# Editing a minibinder against an IS200-like transposase

The binder covered a surface of two helices and the strands beside them on its target, an IS200-like transposase protein from FCB group bacteria. Aromatic and aliphatic side chains lined one helix and the neighbouring strand, while the other helix offered several charged groups.

Target sequence: MPASFCHIAVHIIFSTKNRKTWLKKPLAEEMYAYLYGIIINLKGIPISIGGIEDHIHILCLAPKELSMVDFMVKLKANSSKWFREKTKLDFHWQDGYAAFSVSKSNIDDVKDYIEHQADHHHNITVEEEFNALLKKHWDPNKLREKQSV

Starting binder, a helical design of 63 residues: MTLEEYLDRLLREPGLTPEQRRPLRRLKAAVEYAAGRDLSDEEWEEIQEAMREVISLPVFERR

Modelled complex:
């Protein structure tokens, strides 16, 4: 069969349940590495994963064989199960996620953004960040600014 | 964590054979080459082939 060519870059954001600060070093980096492994196993191409103690940013090429729903369910379920088994803590992700398409010309900018998350959050909350990203990616005529991830 | 940093982390695993390390090095080189560039269809296919080889490595069987 002919190969399908698919280049769909997405910027994904999701938070710990109730924004609990579970993701401290070095545990955060172990979670990032685990997420890398899940995305690769699902046949996506991860580019950058980062965040601070209460949320995750992922830049990846989405798996071409999964819906976004199936991809996110597997990603969040497998990583939360791993974290609970590793730590014996009652870890959960918050329900929901944000996903924004990323043009080829913006990939490097989003990669840098994700790699500097600690610097970003010296000055803004994750809710402020989400609202700014929502504005940037959607027509804001009827923007709902209170939504959080 | 960038993909490059993740691949370096995997390459530090002490139990990998040279045959297992080669796909990781191939993918890392391809990703570094691709940074900031427009890839041809052939270059894109090469990255996907390297990624498929990486998926089969034992390190992912334990995740």
């Amino acid at each position: 069969m002919p190969a399908s060519f698919c280049h769909i870059a997405v910027h994904i954001i999701f938070s710990t349940k109730n924004r609990k600060t579970w993701l401290k070093k070095p545990l955060a980096e172990e979670m990032y590495a685990y997420l890398y492994g899940i995305i690769i196993n699902l046949k996506g191409i991860p580019i950058s994963i980062g965040g601070i103690e209460d949320h995750i940013h992922i830049l990846c090429l989405a798996p071409k064989e999964l819906s976004m729903v199936d991809f996110m369910v597997k990603l969040k379920a497998n990583s939360s199960k791993w974290f609970r088994e590793k730590t014996k803590l009652d870890f959960h992700w918050q329900d929901g996620y944000a996903a924004f398409s990323v043009s080829k010309s913006n990939i490097d900018d989003v990669k840098d953004y994700i790699e500097h998350q600690a610097d970003h959050h010296h000055n803004i909350t994750v809710e402020e960040e989400f609202n700014a990203l929502l504005k940037k990616h959607w027509d804001p005529n009827k923007l709902r600014e209170k939504q959080s991830v | 964590m960038t993909l490059e940093e993740y691949l370096d982390r995997l390459l530090r695993e002490p139990g990998l054979t040279p045959e297992q390390r080669r796909p990781l090095r191939r993918l890392k080189a391809a990703v570094e080459y691709a940074a900031g560039r427009d890839l041809s269809d052939e270059e894109w296919e090469e990255i996907q082939e390297a990624m498929r080889e990486v998926i089969s490595l034992p390190v992912f069987e334990r995740r």

All structures and binding changes here came from computer prediction, not measurement.

At the start, binder M1 and L3 made backbone hydrogen bonds with target strand residues I49 and I47, respectively. The binder's third helix and tail also rested on the target. Each variant was built on the best design so far, called the reference, and compared with it.

## E45Y and Q48E

Benchmarked against the starting design, the variant with E45Y and Q48E ranked higher for predicted binding. Both edits lay in the binder's third helix. E45 had lacked a stable partner, whereas tyrosine reached target P2. Q48 had only grazed target C6, I45 and K64, whereas glutamate settled against I45 and formed a salt bridge with K64.

Nearby, binder D41 gained a salt bridge to target K104, and binder W44 a hydrogen bond to target H7. A ring against proline and a pairing of opposite charges are both plausible benefits, but neither edit was tested alone. Both were carried forward.

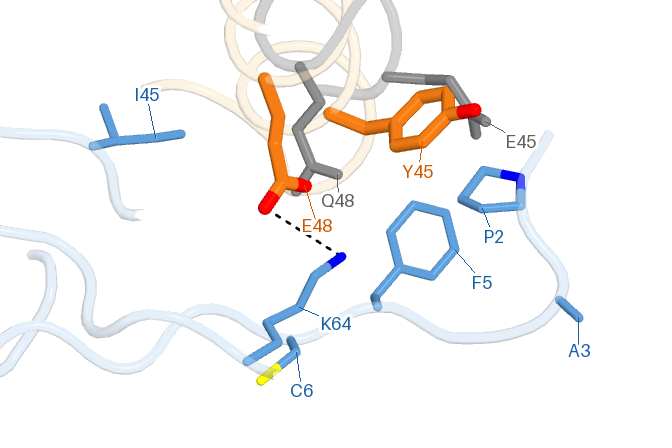
Q48E and E45Y are shown with old side chains in gray, new ones in orange, and target residues including P2, I45 and K64 in blue. Dashes in these pictures mark polar contacts in a single prediction; the description keeps to bonds found in a majority of the models.

## R62L

Predicted binding after R62L was on par with that of the reference. In the binder's tail, arginine had brushed target Y34, while leucine lay against target I38 and N41. However, binder R63 lost contact with target Y34 and G37, and binder Y6 with target I40. The gains and losses may have cancelled, and R62 stayed.

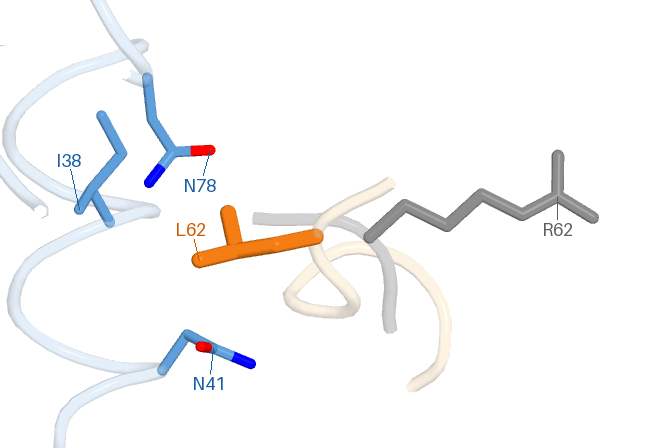
R62L is shown with target I38, N41 and N78.

## M51N

Here M51N lowered predicted binding. From the third helix, methionine had covered target I40, I45 and P46, but asparagine reached only I40. Binder R63 also lost contact with target I38. A short, polar side chain probably made a poor cover for this hydrophobic patch, and the edit was dropped.

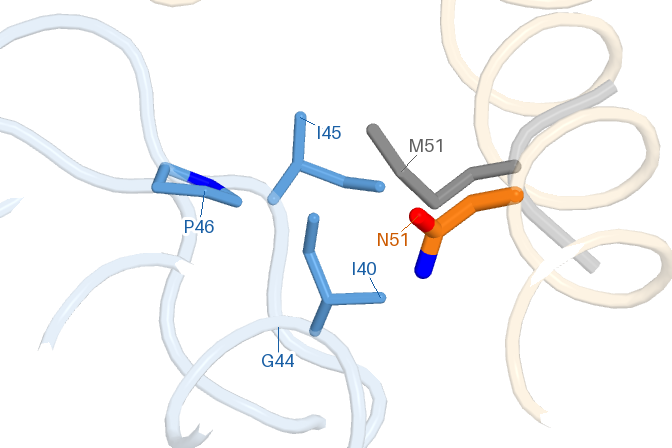
M51N is shown with target I40, G44, I45 and P46.

## D38V

All told, the D38V variant was predicted to bind the target more strongly. In the loop before the third helix, aspartate had only skimmed target K104. Valine nestled against target K104 and S105, and binder W44 gained contact with target I107. Lysine has a long hydrocarbon stem beneath its charge, which may explain why a nonpolar neighbour suited it. D38V joined the reference.

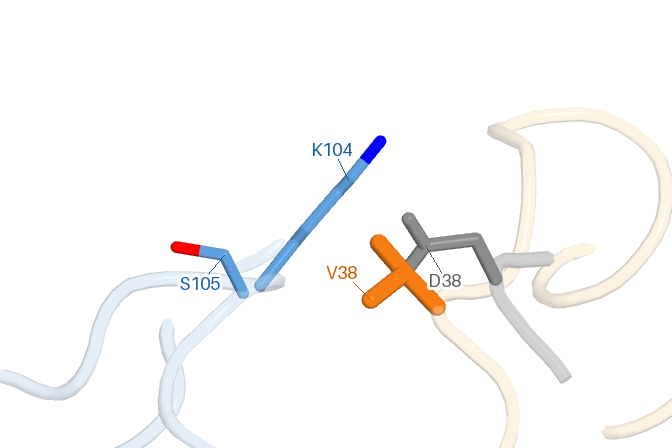
D38V is shown with target K104 and S105.

## I55S

The way I read the prediction, I55S was a gain for binding. This third-helix isoleucine had leaned on target I40, whereas serine made only glancing contact with target I40 and K43. Elsewhere, the backbone of binder T2 gained a hydrogen bond to target E115. The local contacts did not explain the improvement. I55S was carried forward.

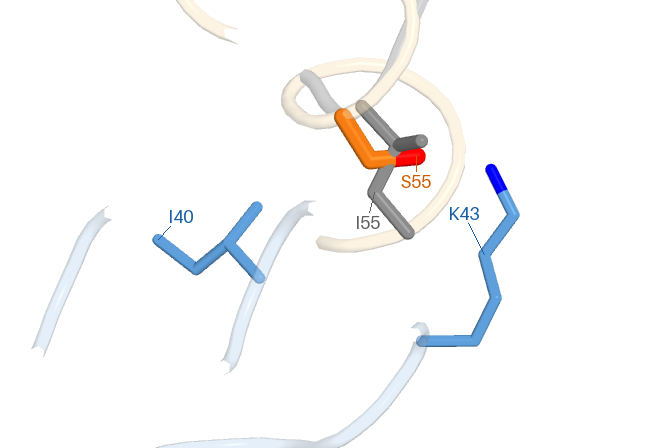
I55S is shown with target I40 and K43.

## L3Y

Benchmarked against the reference, the L3Y variant ranked far lower for predicted binding. Leucine, at the start of the first helix, had fitted against target Y36 and I47 and hydrogen-bonded to both through its backbone. Tyrosine preserved those interactions and also reached target I40 and P46, while binder R63 lost its packing against target N41.

Touching more residues need not mean fitting better. The larger ring may have crowded the site, although the contacts alone did not explain so large a drop. L3 stayed.

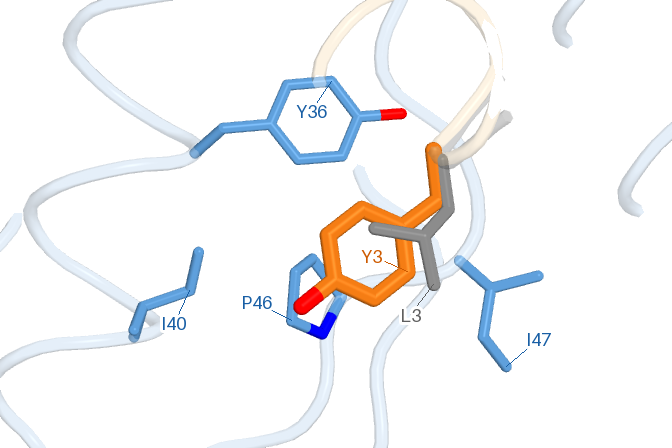
L3Y is shown with target Y36, I40, P46 and I47.

## P58V

Modelled binding after P58V was worse than that of the reference. This tail proline had made no lasting target contact, while valine met target G37 and formed a backbone hydrogen bond to target N41. Binder F60 exchanged target I40 for Y34, binder R63 lost target G37, and binder W44 lost target K104. Proline restricts the backbone, so it may have held the tail in a more useful shape. It was retained.

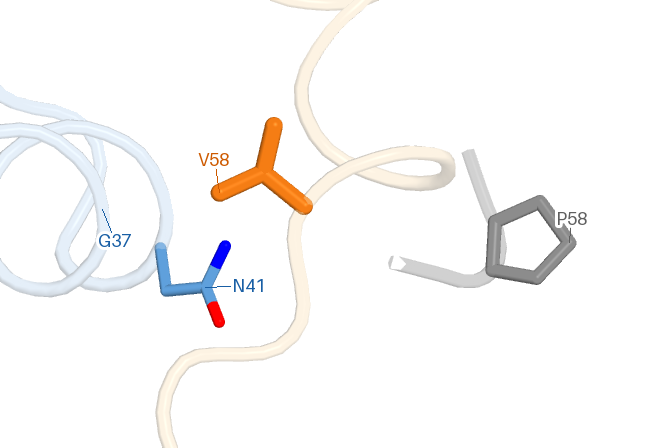
P58V is shown with target G37 and N41, with the old binder laid onto the new pose.

## V59L

Here V59L kept predicted binding steady. Neither valine nor leucine at this tail position engaged the target consistently, so the conservative swap probably had little to act on. The reference was unchanged.

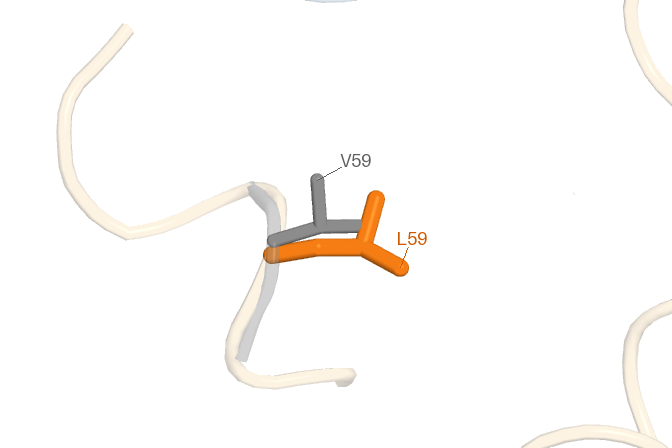
V59L is shown with no target residue close enough to draw.

## L3Y and M51N

All told, the variant with L3Y and M51N was predicted to bind far more weakly. Tyrosine again added target I40 and P46 to leucine's contacts. At binder position 51, asparagine kept target I45, lost I40 and hydrogen-bonded to the backbone of target G44. Each edit had been unfavorable alone, and the new bond did not rescue the pair. Neither was kept.

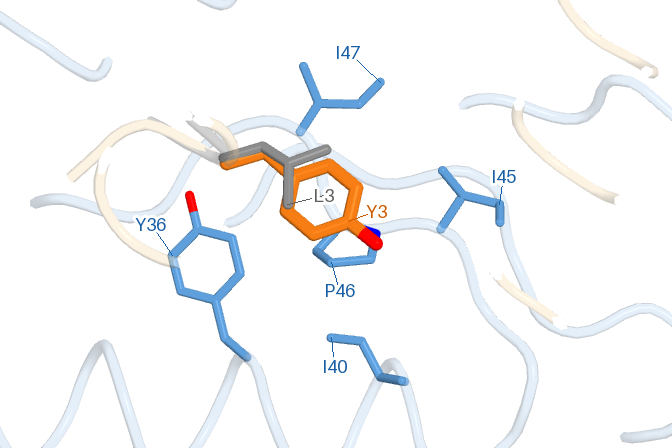
L3Y is shown with target Y36, I40, I45, P46 and I47.

## L3Y and S56E

As I saw it, L3Y with S56E was a large loss for predicted binding. Tyrosine again spread onto target I40 and P46, and binder R63 gained contact with target I38. Position 56, in the binder's third helix, had no stable target partner as serine or glutamate. L3Y was the likelier cause, given its result alone, and both edits were discarded.

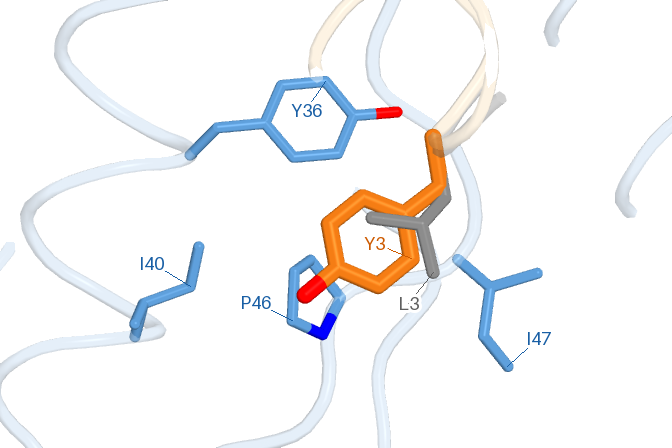
L3Y is shown beside target Y36, I40, P46 and I47.

## G36S

Benchmarked against the reference, the G36S variant ranked far lower for computed binding. The backbone of this loop glycine had hydrogen-bonded to target D108. Serine held no steady contact, and nearby binder V38 lost its packing against target K104. Glycine can adopt backbone angles that strain other residues, so even a small side chain may have reshaped the loop. G36 stayed.

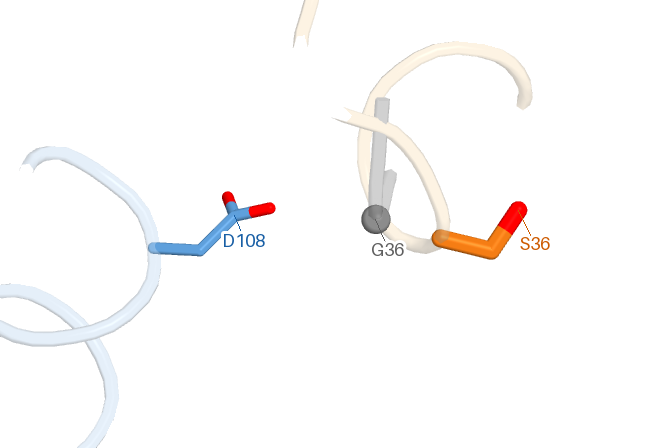
G36S is shown with target D108.

## L3Y and P58V

Predicted binding after L3Y and P58V was far worse than that of the reference. Beforehand, binder L3 had engaged target Y36 and I47, while P58 had no regular partner. The variant could not be placed reliably on the target, so its contacts could not be interpreted. Both edits had also fared poorly alone, and neither was kept.

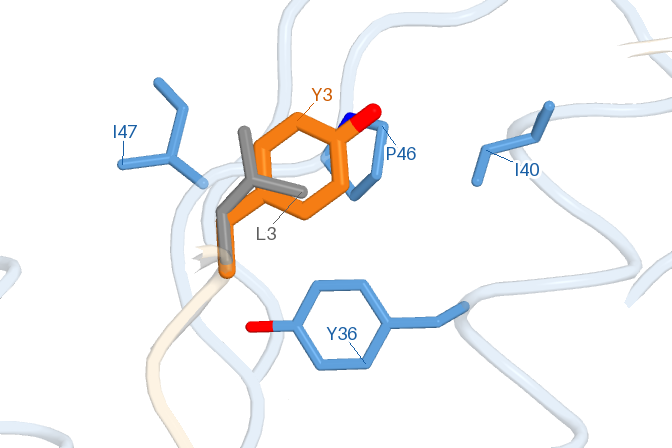
L3Y is drawn with target Y36, I40, P46 and I47.

## L3Y and L24I

Here L3Y with L24I sharply lowered predicted binding. Position 24, in the binder's second helix, had no persistent target contact before or after. Tyrosine once more added target I40 and P46, while packing was lost between binder W44 and target K104, and between binder R63 and target N41. L3Y could account for the drop, leaving the effect of L24I unresolved. The reference stood.

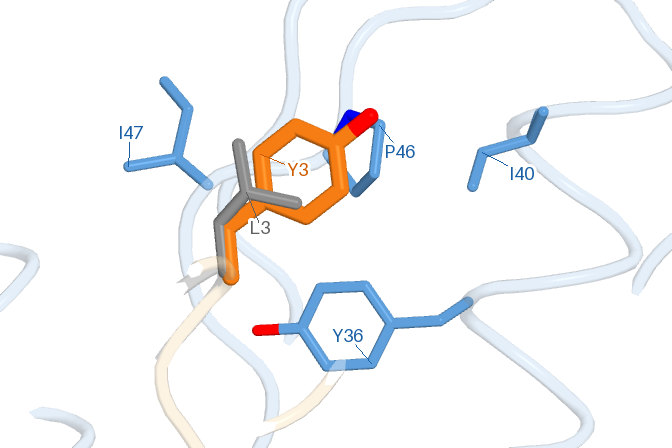
L3Y is shown near target Y36, I40, P46 and I47.

## M51Q

All told, the M51Q variant was expected to bind more weakly. Glutamine kept methionine's contacts with target I40 and I45 and added a hydrogen bond to the backbone of target G44. As with asparagine, placing an amide against isoleucines probably cost favorable interactions with water without enough in return. This suggested that hydrophobic character mattered beyond reach alone, and M51 stayed.

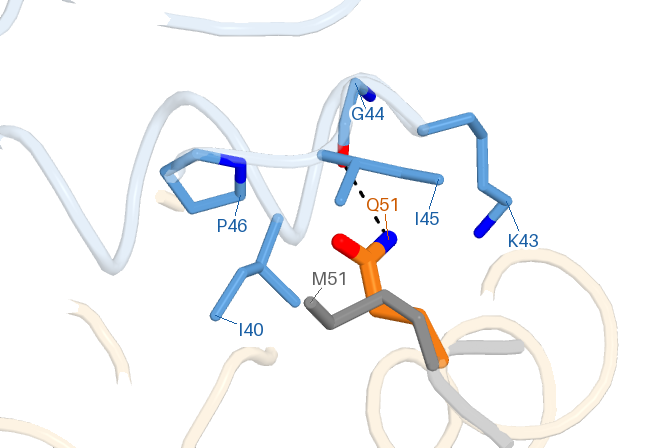
M51Q is shown with target residues including I40, G44 and I45.

## W44F

To my eye, W44F was a loss for predicted binding. From the third helix, tryptophan had touched target H7, I47, L61, K104 and I107 and hydrogen-bonded to H7. Phenylalanine, smaller and without a ring NH, kept only the packing against H7 and L61.

Binder V38 also lost target K104, and binder D41 lost both its contact with target F5 and its salt bridge to K104. Tryptophan therefore seemed to support its neighbours as well, and it was retained.

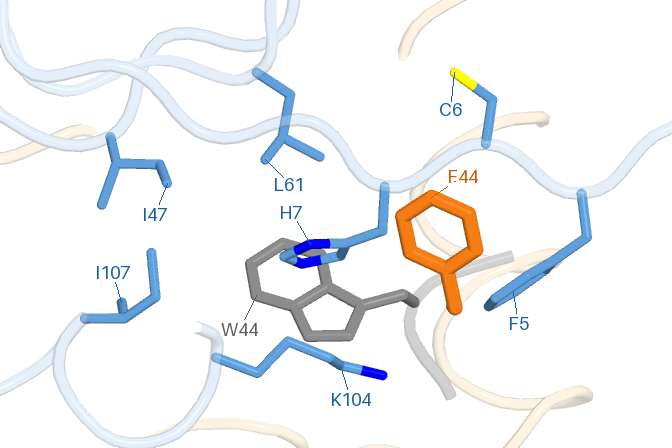
W44F is shown with target residues including H7, I47, L61, K104 and I107.

## Y6I

Benchmarked against the reference, the Y6I variant ranked lower for predicted binding. This first-helix tyrosine had spanned target A33, Y36 and I40, but isoleucine missed I40. Binder T2 lost its backbone hydrogen bond to target Y36. Binder R9 traded contact with target A33 for a salt bridge to target E29, and binder I47 gained contact with target I45. Those gains apparently could not replace the ring's broad coverage, and Y6 stayed.

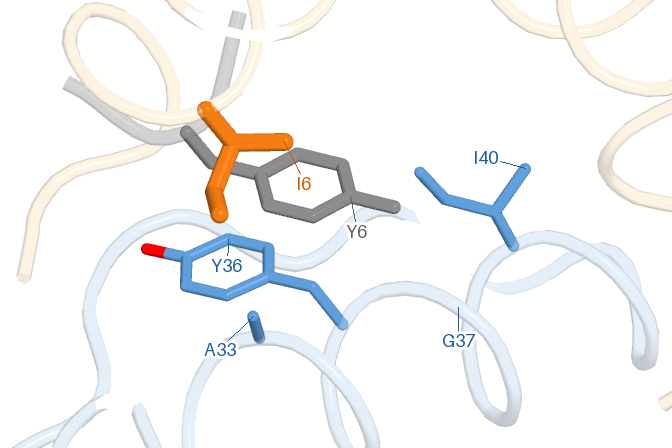
Y6I is shown with target A33, Y36, G37 and I40.

## The final design and what this target wants

The best design carried D38V, E45Y, Q48E and I55S. It ranked far above the start for predicted binding, and its interface was modelled with confidence.

Final sequence: MTLEEYLDRLLREPGLTPEQRRPLRRLKAAVEYAAGRVLSDEEWYEIEEAMREVSSLPVFERR

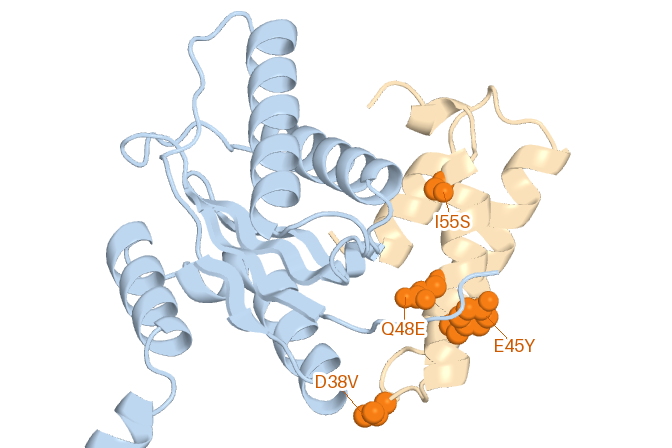
The whole final complex is shown with the target in pale blue, the binder in pale orange, and side chains that differ from the start as orange spheres.

The predictions favored well-fitted hydrophobic side chains on the binder: leucine at 3 against target Y36 and I47, tyrosine at 6 across target A33, Y36 and I40, and methionine at 51 over target I40 and I45. Binder position 44 suited tryptophan, with its broad ring and hydrogen bond to target H7.

Around that core, they favored glycine at 36, valine at 38 beside target K104, serine at 55 and proline at 58. Glutamate at 48, facing target K64, was favored together with tyrosine at 45.

Above all, the predictions argued against tyrosine at binder position 3 and serine at 36. They also disfavored amides at 51, the smaller side chains tried at 6 and 44, and valine at 58, even where such edits brought new contacts.